# Designing a nanobody against formate dehydrogenase

The target is formate dehydrogenase from a Gammaproteobacteria bacterium.

Target sequence, possibly a single domain: MTRPVKMINQIALNMSANGSHDEVALQVAQHLEKFWTGTMKTRVIKQCSIENTEFSLISRKALHYLEAMQKAKPS

Starting nanobody, numbered sequentially along the chain: QVQLVESGGGLVQAGDSLRLSCAASGRTSSIIAMGWFRQAPGKERERVASIQVSDGITDYADSVKGRFTISRDNAKRTLYLQMNTLKPEDTAVYYCAAADRNLRTYWGQGTQVTVSS

Backbone model:
């Protein structure tokens, strides 16, 4: 398990009691959008699309939200 | 909660350097990420630089890579932005931000940086 995957899973785990899985996943995605590198966001989105078994269920949902955020950006 | 106070902004000439500071107070032990953001008149706020607390990994907007350095003094709970080779397009209000482990985001009041040609 790579360090970025481990970090996303830990963030999602810490948040898991704070709302529904969708609410938590969106909050995680918004955090990654604000504070993570563009390169790292691209890497983990691709990694999850190729092989998602190391990602928790909430983390997978978060990366789907994050991917949608990247596609909605101008330029 | 967490309070963030920026300082170090001002009016400088193109090519100058400037160092911004952000003092964090309150429940700072729960912070997992910090960053600098900026907003120029008529533009959306953009991320300038960020740092992950757990492993110190940093990131920079392409427009500032090689010129700006984010750093953090854990003992003083202070975030810094060293800005070298400033350009007029760096003119903006600069904001410090932090996220806690519940992903609540805290913002400072902002400090103005103006770079004249």
């Amino acid at each position: 398990m790579t360090r970025p995957v481990k970090m996303i899973n830990q963030i999602a785990l810490n948040m898991s009691a704070n709302g529904s899985h969708d609410e938590v996943a969106l909050q995680v995605a918004q955090h990654l959008e604000k504070f993570w590198t563009g390169t790292m966001k691209t890497r983990v989105i691709k990694q999850c699309s190729i092989e998602n078994t190391e990602f928790s269920l909430i983390s997978r949902k978060a990366l789907h939200y994050l991917e949608a955020m990247q596609k909605a950006k101008p330029s | 909660q967490v309070q963030l106070v920026e300082s170090g902004g001002g009016l400088v000439q193109a090519g100058d350097s400037l160092r911004l500071s952000c003092a964090a107070s309150g429940r700072t032990s729960s912070i997992i990420a910090m960053g600098w953001f900026r907003q120029a008149p008529g533009k959306e706020r953009e991320r300038v630089a960020s740092i992950q607390v757990s492993d110190g990994i940093t990131d920079y907007a392409d427009s500032v890579k090689g010129r700006f350095t984010i750093s953090r003094d854990n003992a003083k709970r202070t975030l810094y932005l060293q800005m070298n080779t400033l350009k007029p397009e760096d003119t903006a209000v600069y904001y410090c931000a932090a996220a806690d482990r519940n992903l609540r985001t805290y913002w400072g009041q902002g400090t103005q940086v103006t770079v004249s040609s």

All structures and binding effects here are computed estimates that only experiments could confirm.

## Design 1

Would Ser50Asn + Arg101Ser make the binder better?

Result: Probably not; predicted binding is worse. In the template (the best design so far), Ser50 in CDR2 hydrogen-bonds to the backbone of target Phe35, and Arg101 in CDR3 grazes target Met15. The variant has no reliable binding pose, and either edit could be responsible.

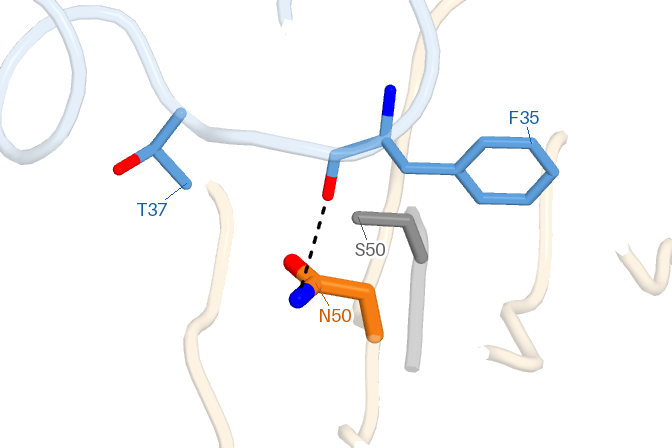
Ser50Asn near target Phe35 and Thr37, with the old side chain gray, the new one orange and target residues blue. In every panel, a dashed line is a polar contact in that particular model; only those that persist from model to model count as bonds in the text.

## Design 2

Does Ala33Met + Asp59Asn favour binding or disfavour it?

Result: The prediction disfavours it. Ala33 in CDR1 lightly touches target His31 and Phe35, while Asp59 in CDR2 rests against target Thr37. The edits add bulk at one position and remove a negative charge at the other, but the variant cannot be placed with confidence, so the cause stays open.

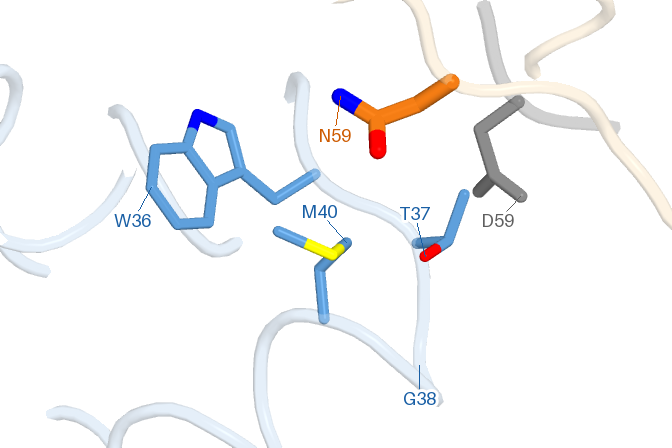
Asp59Asn beside target Trp36, Thr37, Gly38 and Met40.

## Design 3

Would the Ile32Arg variant outcompete the template for the target?

Result: No, it is predicted to lose. Ile32 in CDR1 only brushes target His31, yet replacing it leaves no dependable pose. A long, charged side chain may fit poorly where a compact hydrophobic one sits.

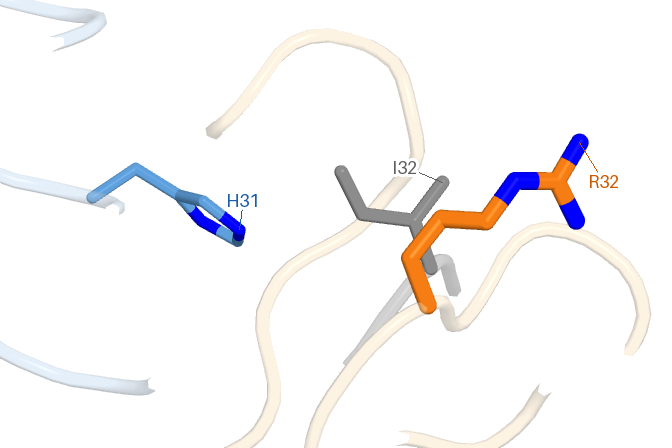
Ile32Arg next to target His31.

## Design 4

How would you characterise the impact of Asp55Phe + Asp59Ser on the bound state?

Result: The modelled bound state is stabilised, and this design becomes the template. Asp55 in CDR2 hardly reaches target Met7, whereas Phe55 lies against it and makes a backbone hydrogen bond with target Arg3. Binder Ser59 keeps the contact with target Thr37. An aromatic ring suits methionine's nonpolar side chain, though this pair alone cannot show which edit helps.

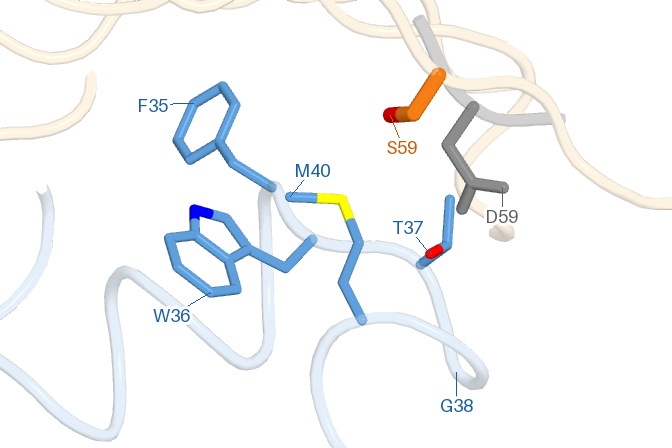
Asp59Ser among target Phe35, Trp36, Thr37 and Met40.

## Design 5

Does Phe55Asp reduce the binder's affinity for the target?

Result: Yes, predicted affinity decreases. Back as aspartate, binder position 55 only skims target Arg3 and Met7. The backbone hydrogen bond disappears, and binder Ile57 also loses its contact with Met7. Because Ser59 stays in place, this reversal isolates the value of Phe55, which appears to help seat CDR2 against the target's first helix.

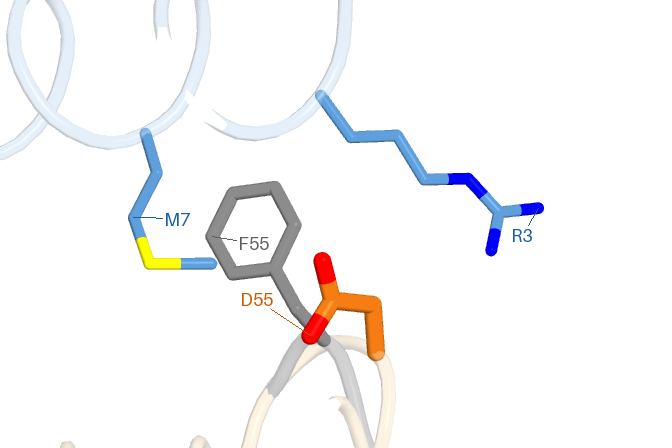
Phe55Asp beside target Arg3 and Met7.

## Design 6

Would Ile32Gln + Ala99Leu make the binder better?

Result: Probably not; it is predicted to be much worse. In the template, binder Ile32 leans on target His31, and Ala99 in CDR3 sits against target Phe35. No trustworthy pose emerges for the variant. Leucine may crowd the Phe35 ring, or glutamine may be too polar for position 32.

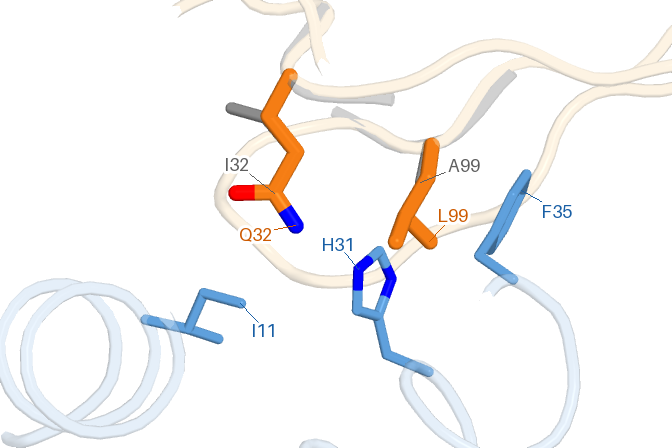
Ile32Gln + Ala99Leu, overlaid on the template's pose, with target Ile11, His31 and Phe35.

## Design 7

Does Gln52Phe favour binding or disfavour it?

Result: The prediction strongly favours it, and Phe52 is carried forward. Gln52 in CDR2 contacts only target Met7. Phenylalanine keeps that contact and extends to target Phe35, Trp36 and Met40. These aromatic and sulfur-containing side chains form a hydrophobic patch, which a nonpolar ring probably fills much better than a polar amide.

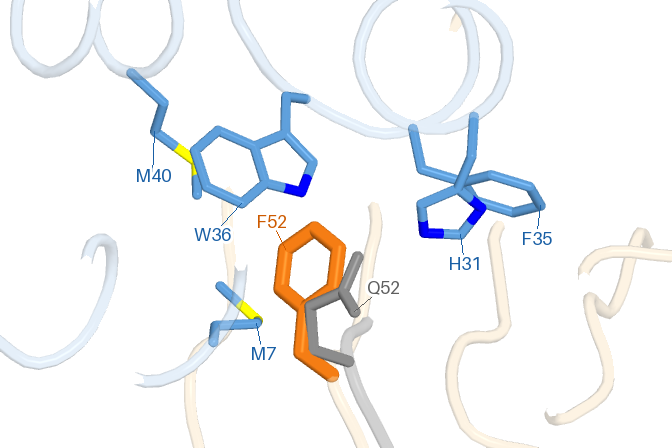
Gln52Phe among target Met7, His31, Phe35, Trp36 and Met40.

## Design 8

Would the Phe52Leu + Leu103Arg variant outcompete the template for the target?

Result: No, it is expected to lose by a wide margin. The edits remove the binder's new ring at position 52 and put a charge at CDR3 position 103, where leucine nestles among target Ile11, Met15, Gln27, Val28 and His31. The variant's placement is uncertain. Arginine looks ill suited to that largely nonpolar site, but the loss of the ring may matter too.

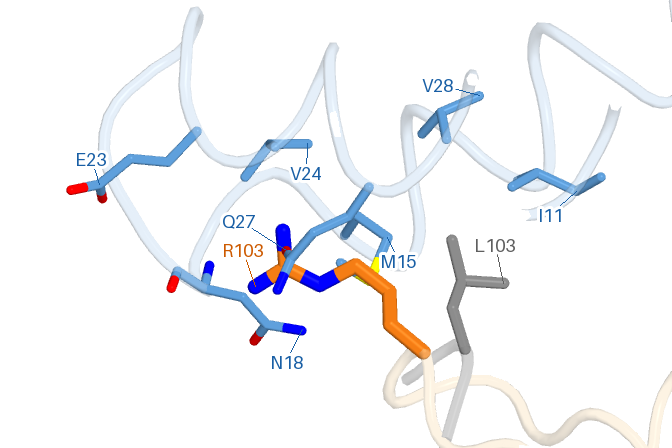
Leu103Arg, overlaid on the template's pose, with target Ile11, Met15, Gln27 and Val28.

## Design 9

How would you characterise the impact of Ile57Phe on the bound state?

Result: The bound state is destabilised in the prediction. Ile57 in CDR2 lies against target Arg3 and Met7. Phenylalanine retains both and reaches target Met40, while binder Thr105 gains contact with target Lys34. These added contacts do not explain the decline.

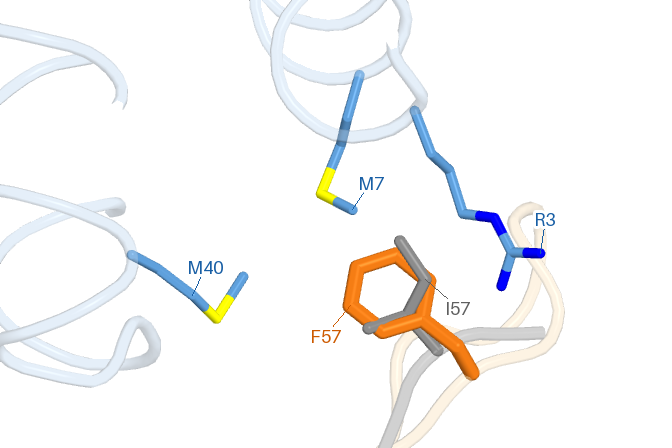
Ile57Phe with target Arg3, Met7 and Met40.

## Design 10

Does Ser59Arg reduce the binder's affinity for the target?

Result: Yes, computed affinity falls sharply. Binder Ser59 makes only glancing contact with target Phe35, Thr37 and Met40, and arginine leaves the complex without a credible pose. The space beside the target's Thr37 loop may not accommodate a long, positively charged side chain.

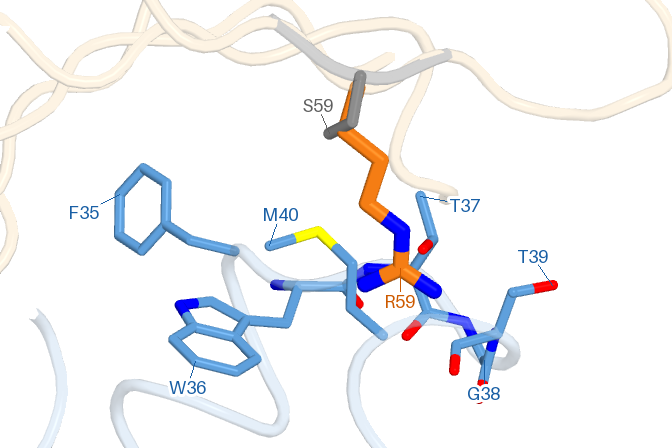
Ser59Arg, overlaid on the template's pose, near target Phe35, Thr37 and Met40.

## Design 11

Would Ile57Trp make the binder better?

Result: Probably not; modelled binding is weaker. Like isoleucine, tryptophan at binder position 57 meets target Arg3 and Met7, and it also reaches target Pro4. As in design 9, a larger side chain touches more of the target without improving this template, for reasons the contacts leave unclear.

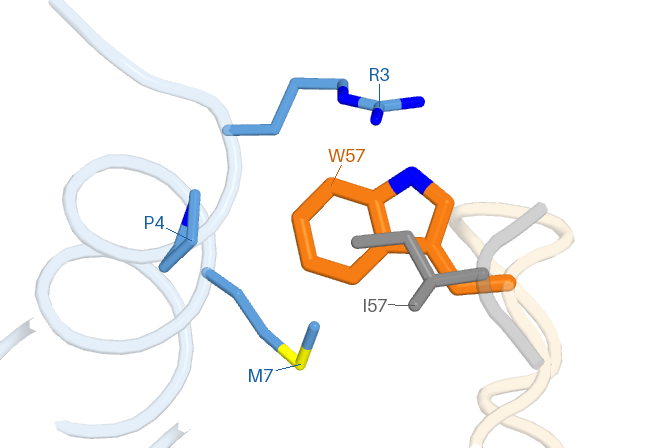
Ile57Trp against target Arg3, Pro4 and Met7.

## Design 12

Does Ala33Glu + Ser59Asp favour binding or disfavour it?

Result: The prediction favours it, and both edits enter the template. Binder Ala33 simply rests on target Phe35; Glu33 keeps that contact, lies against target His31 and hydrogen-bonds to His31 and Trp36. Binder Asp59, the starting residue restored, turns a faint contact into hydrogen bonds with the backbone and side chain of target Thr37, and presses against target Met40.

Meanwhile, binder Phe52 trades target Phe35 and Trp36 for Ile11, and binder Ser50 loses its hydrogen bond to Phe35. Both new carboxylates find hydrogen-bond donors, which plausibly outweighs the losses, though their contributions cannot be separated.

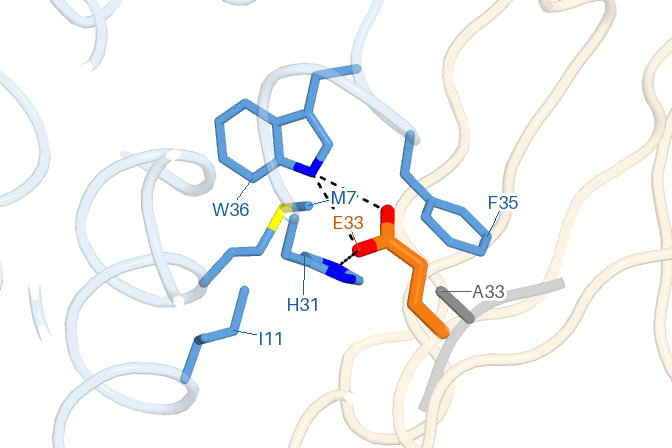
Ala33Glu among target Met7, Ile11, His31, Phe35 and Trp36.

## Design 13

Would the Ser50Ile + Ile57Val variant outcompete the template for the target?

Result: No, the prediction puts it behind. Binder Ser50 now just grazes target Phe35, whereas Ile50 contacts Phe35, Trp36 and Met40. The shorter Val57 still meets target Arg3 and Met7, but the binder's framework residue Phe37 loses target Lys34. Extra bulk at position 50 may shift the binder, although the valine could also be at fault.

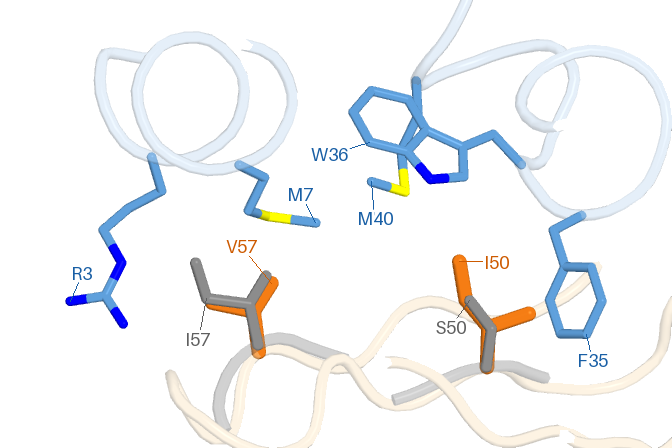
Ser50Ile + Ile57Val with target Arg3, Met7, Phe35, Trp36 and Met40.

## Design 14

How would you characterise the impact of Glu33Asp + Thr105Arg on the bound state?

Result: The computed bound state is greatly destabilised. In the template, binder Glu33 hydrogen-bonds to target His31 and Trp36, while Thr105 in CDR3 hydrogen-bonds to target Lys34 and touches Phe35. The variant finds no convincing pose. Aspartate may be too short to reach glutamate's partners, and arginine may be repelled by Lys34.

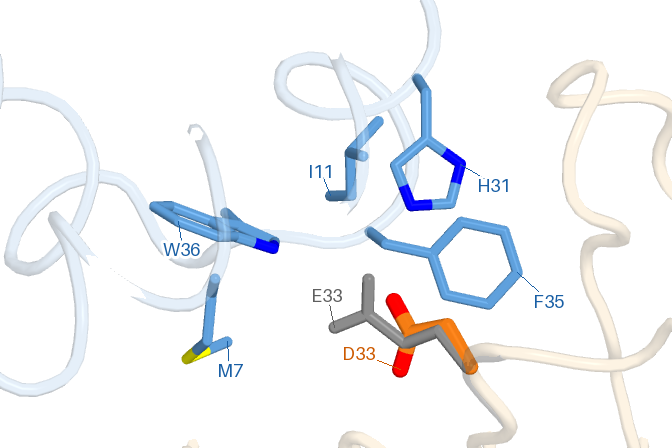
Glu33Asp, overlaid on the template's pose, near target His31, Phe35 and Trp36.

## Design 15

Does Glu33Gly + Ser50Val reduce the binder's affinity for the target?

Result: Yes, affinity is expected to decrease. Binder Gly33 makes no lasting contact, so the hydrogen bonds to target His31 and Trp36 vanish, while Val50 sits more closely against target Phe35 than serine does. Binder Phe52 swaps target Ile11 for Phe35 and Trp36, binder Ile32 picks up Ile11, and binder Phe37 loses target Lys34. The new nonpolar contacts apparently fail to offset the losses, though neither edit is tested alone.

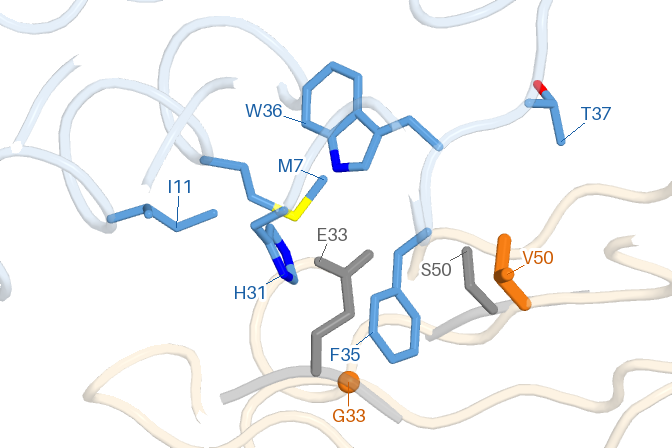
Glu33Gly + Ser50Val near target Ile11, His31, Phe35 and Trp36.

## Design 16

Would Ile32Thr make the binder better?

Result: Probably not; predicted binding is far worse. Binder Ile32 lightly touches target Ile11 and Asn14, and threonine keeps only the brush with Asn14. So small a contact change does not account for the drop. Every replacement tried here is more polar and fares worse, so isoleucine may help hold CDR1 in shape.

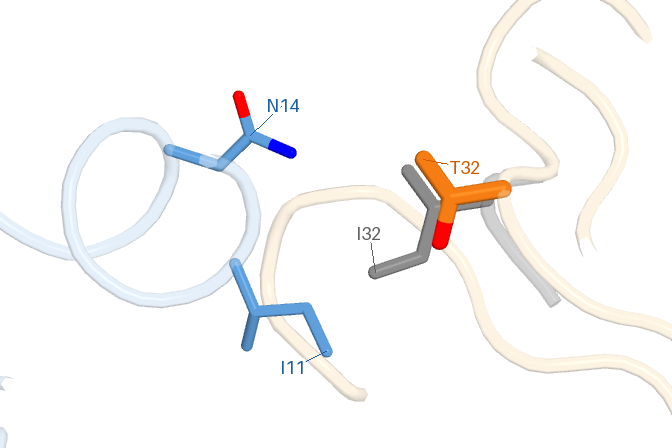
Ile32Thr beside target Ile11 and Asn14.

## Design 17

Does Glu33Trp + Leu103Ala favour binding or disfavour it?

Result: The prediction strongly disfavours it. Tryptophan replaces the binder's hydrogen-bonding carboxylate with a bulky ring, and alanine removes most of the side chain that contacts target Ile11, Met15, Val28 and His31. No well-defined pose remains. Crowding at position 33 and a cavity at position 103 are both plausible causes.

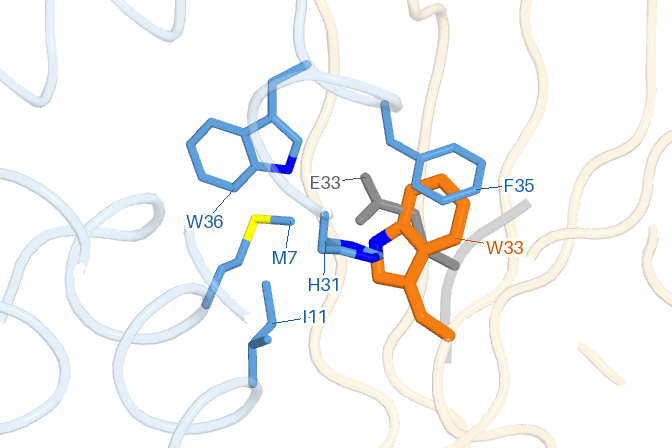
Glu33Trp among target Met7, Ile11, His31, Phe35 and Trp36.

## Design 18

Would the Ile57Phe variant outcompete the present template for the target?

Result: Yes, it is predicted to win, and it becomes the template. Binder Phe57 keeps isoleucine's contacts with target Arg3 and Met7 and adds Met40, just as in design 9, where it fares worse. The template now carries Glu33 and Asp59, which may position the binder so that the ring fits better. An edit's value can evidently depend on the residues around it.

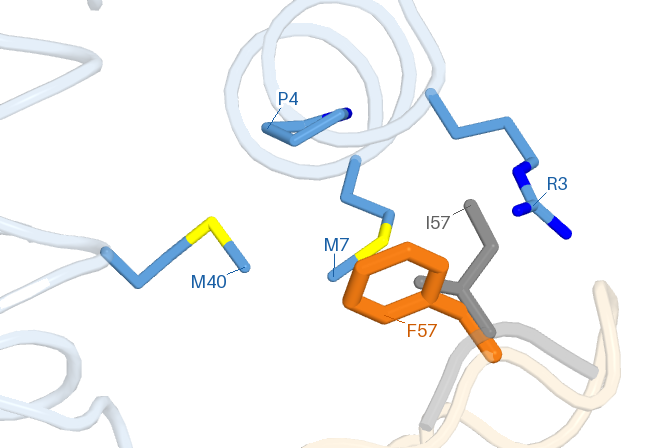
Ile57Phe with target Arg3, Pro4, Met7 and Met40.

## Design 19

How would you characterise the impact of Leu103Phe on the bound state?

Result: The modelled bound state is severely destabilised. At binder position 103, phenylalanine keeps target Met15 and Val28 but exchanges Ile11 and His31 for the polar Asn18 and Gln27. Binder Asn102 loses its hydrogen bond to target Asn18. Binder Ile32 gains target Ile11 and His31, and binder Asp59 gains a hydrogen bond to the backbone of target Thr37, apparently without compensating. The ring seems too large or flat for the recess that leucine occupies.

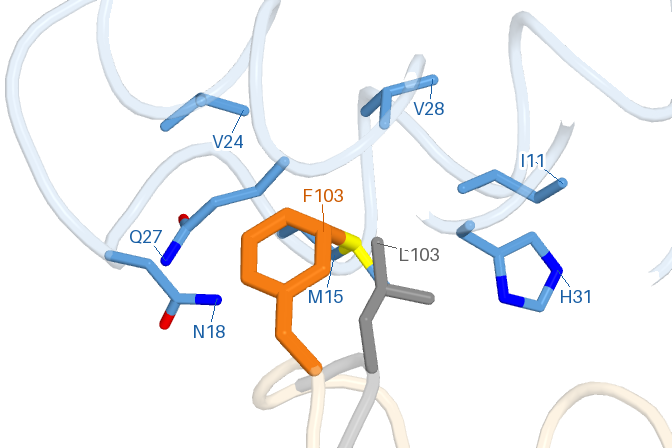
Leu103Phe among target Ile11, Met15, Asn18, Gln27, Val28 and His31.

## The final design

The best design overall is design 18, which differs from the start by Ala33Glu + Gln52Phe + Asp55Phe + Ile57Phe. It is predicted to bind far better than the starting nanobody, with a confidently modelled interface.

Final sequence: QVQLVESGGGLVQAGDSLRLSCAASGRTSSIIEMGWFRQAPGKERERVASIFVSFGFTDYADSVKGRFTISRDNAKRTLYLQMNTLKPEDTAVYYCAAADRNLRTYWGQGTQVTVSS

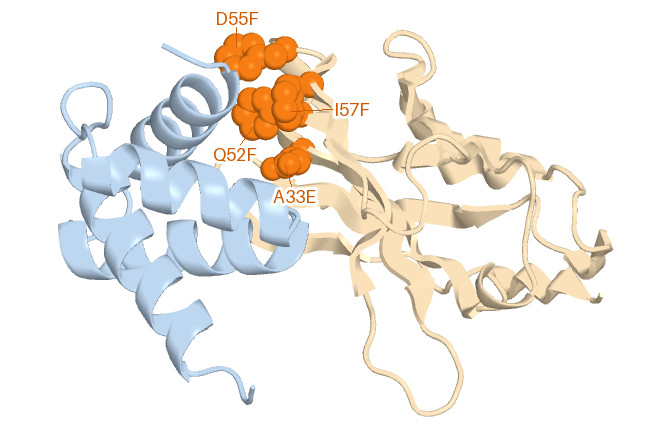
The whole final complex, with the target pale blue, the binder pale orange and side chains that differ from the start as orange spheres.

## What this target wants from a binder

The predictions favour an aromatic CDR2 around target Met7. Binder Phe52 also reaches target Ile11, Phe55 reaches Lys6, and Phe57 reaches Arg3 and Met40. Phe52 brings a large predicted gain on its own, while Phe57 helps only in the template carrying Glu33 and Asp59.

Those acidic residues are favoured as a pair, with Glu33 hydrogen-bonding to target His31 and Trp36, and Asp59 to target Thr37. Target Phe35 is enclosed by the binder's framework Phe37 and Arg47, by Glu33, and by the small CDR3 residues Ala97, Ala99 and Thr105. In the same loop, Leu103 supplies a medium-sized aliphatic side chain for target Ile11, Met15, Val28 and His31, while Arg101, Asn102 and Thr105 hydrogen-bond to target Asn14, Asn18 and Lys34, respectively.

On the binder, the predictions argue against polar replacements for Ile32, aspartate at 55, arginine at 59 and phenylalanine at 103. Larger residues at 50 and 99, arginine at 105, and arginine or alanine at 103 also look unpromising, though each appears only alongside another edit. Overall, the modelled interface favours side chains sized to their sites, with nonpolar groups on the hydrophobic patches and charges placed where they have hydrogen-bonding partners.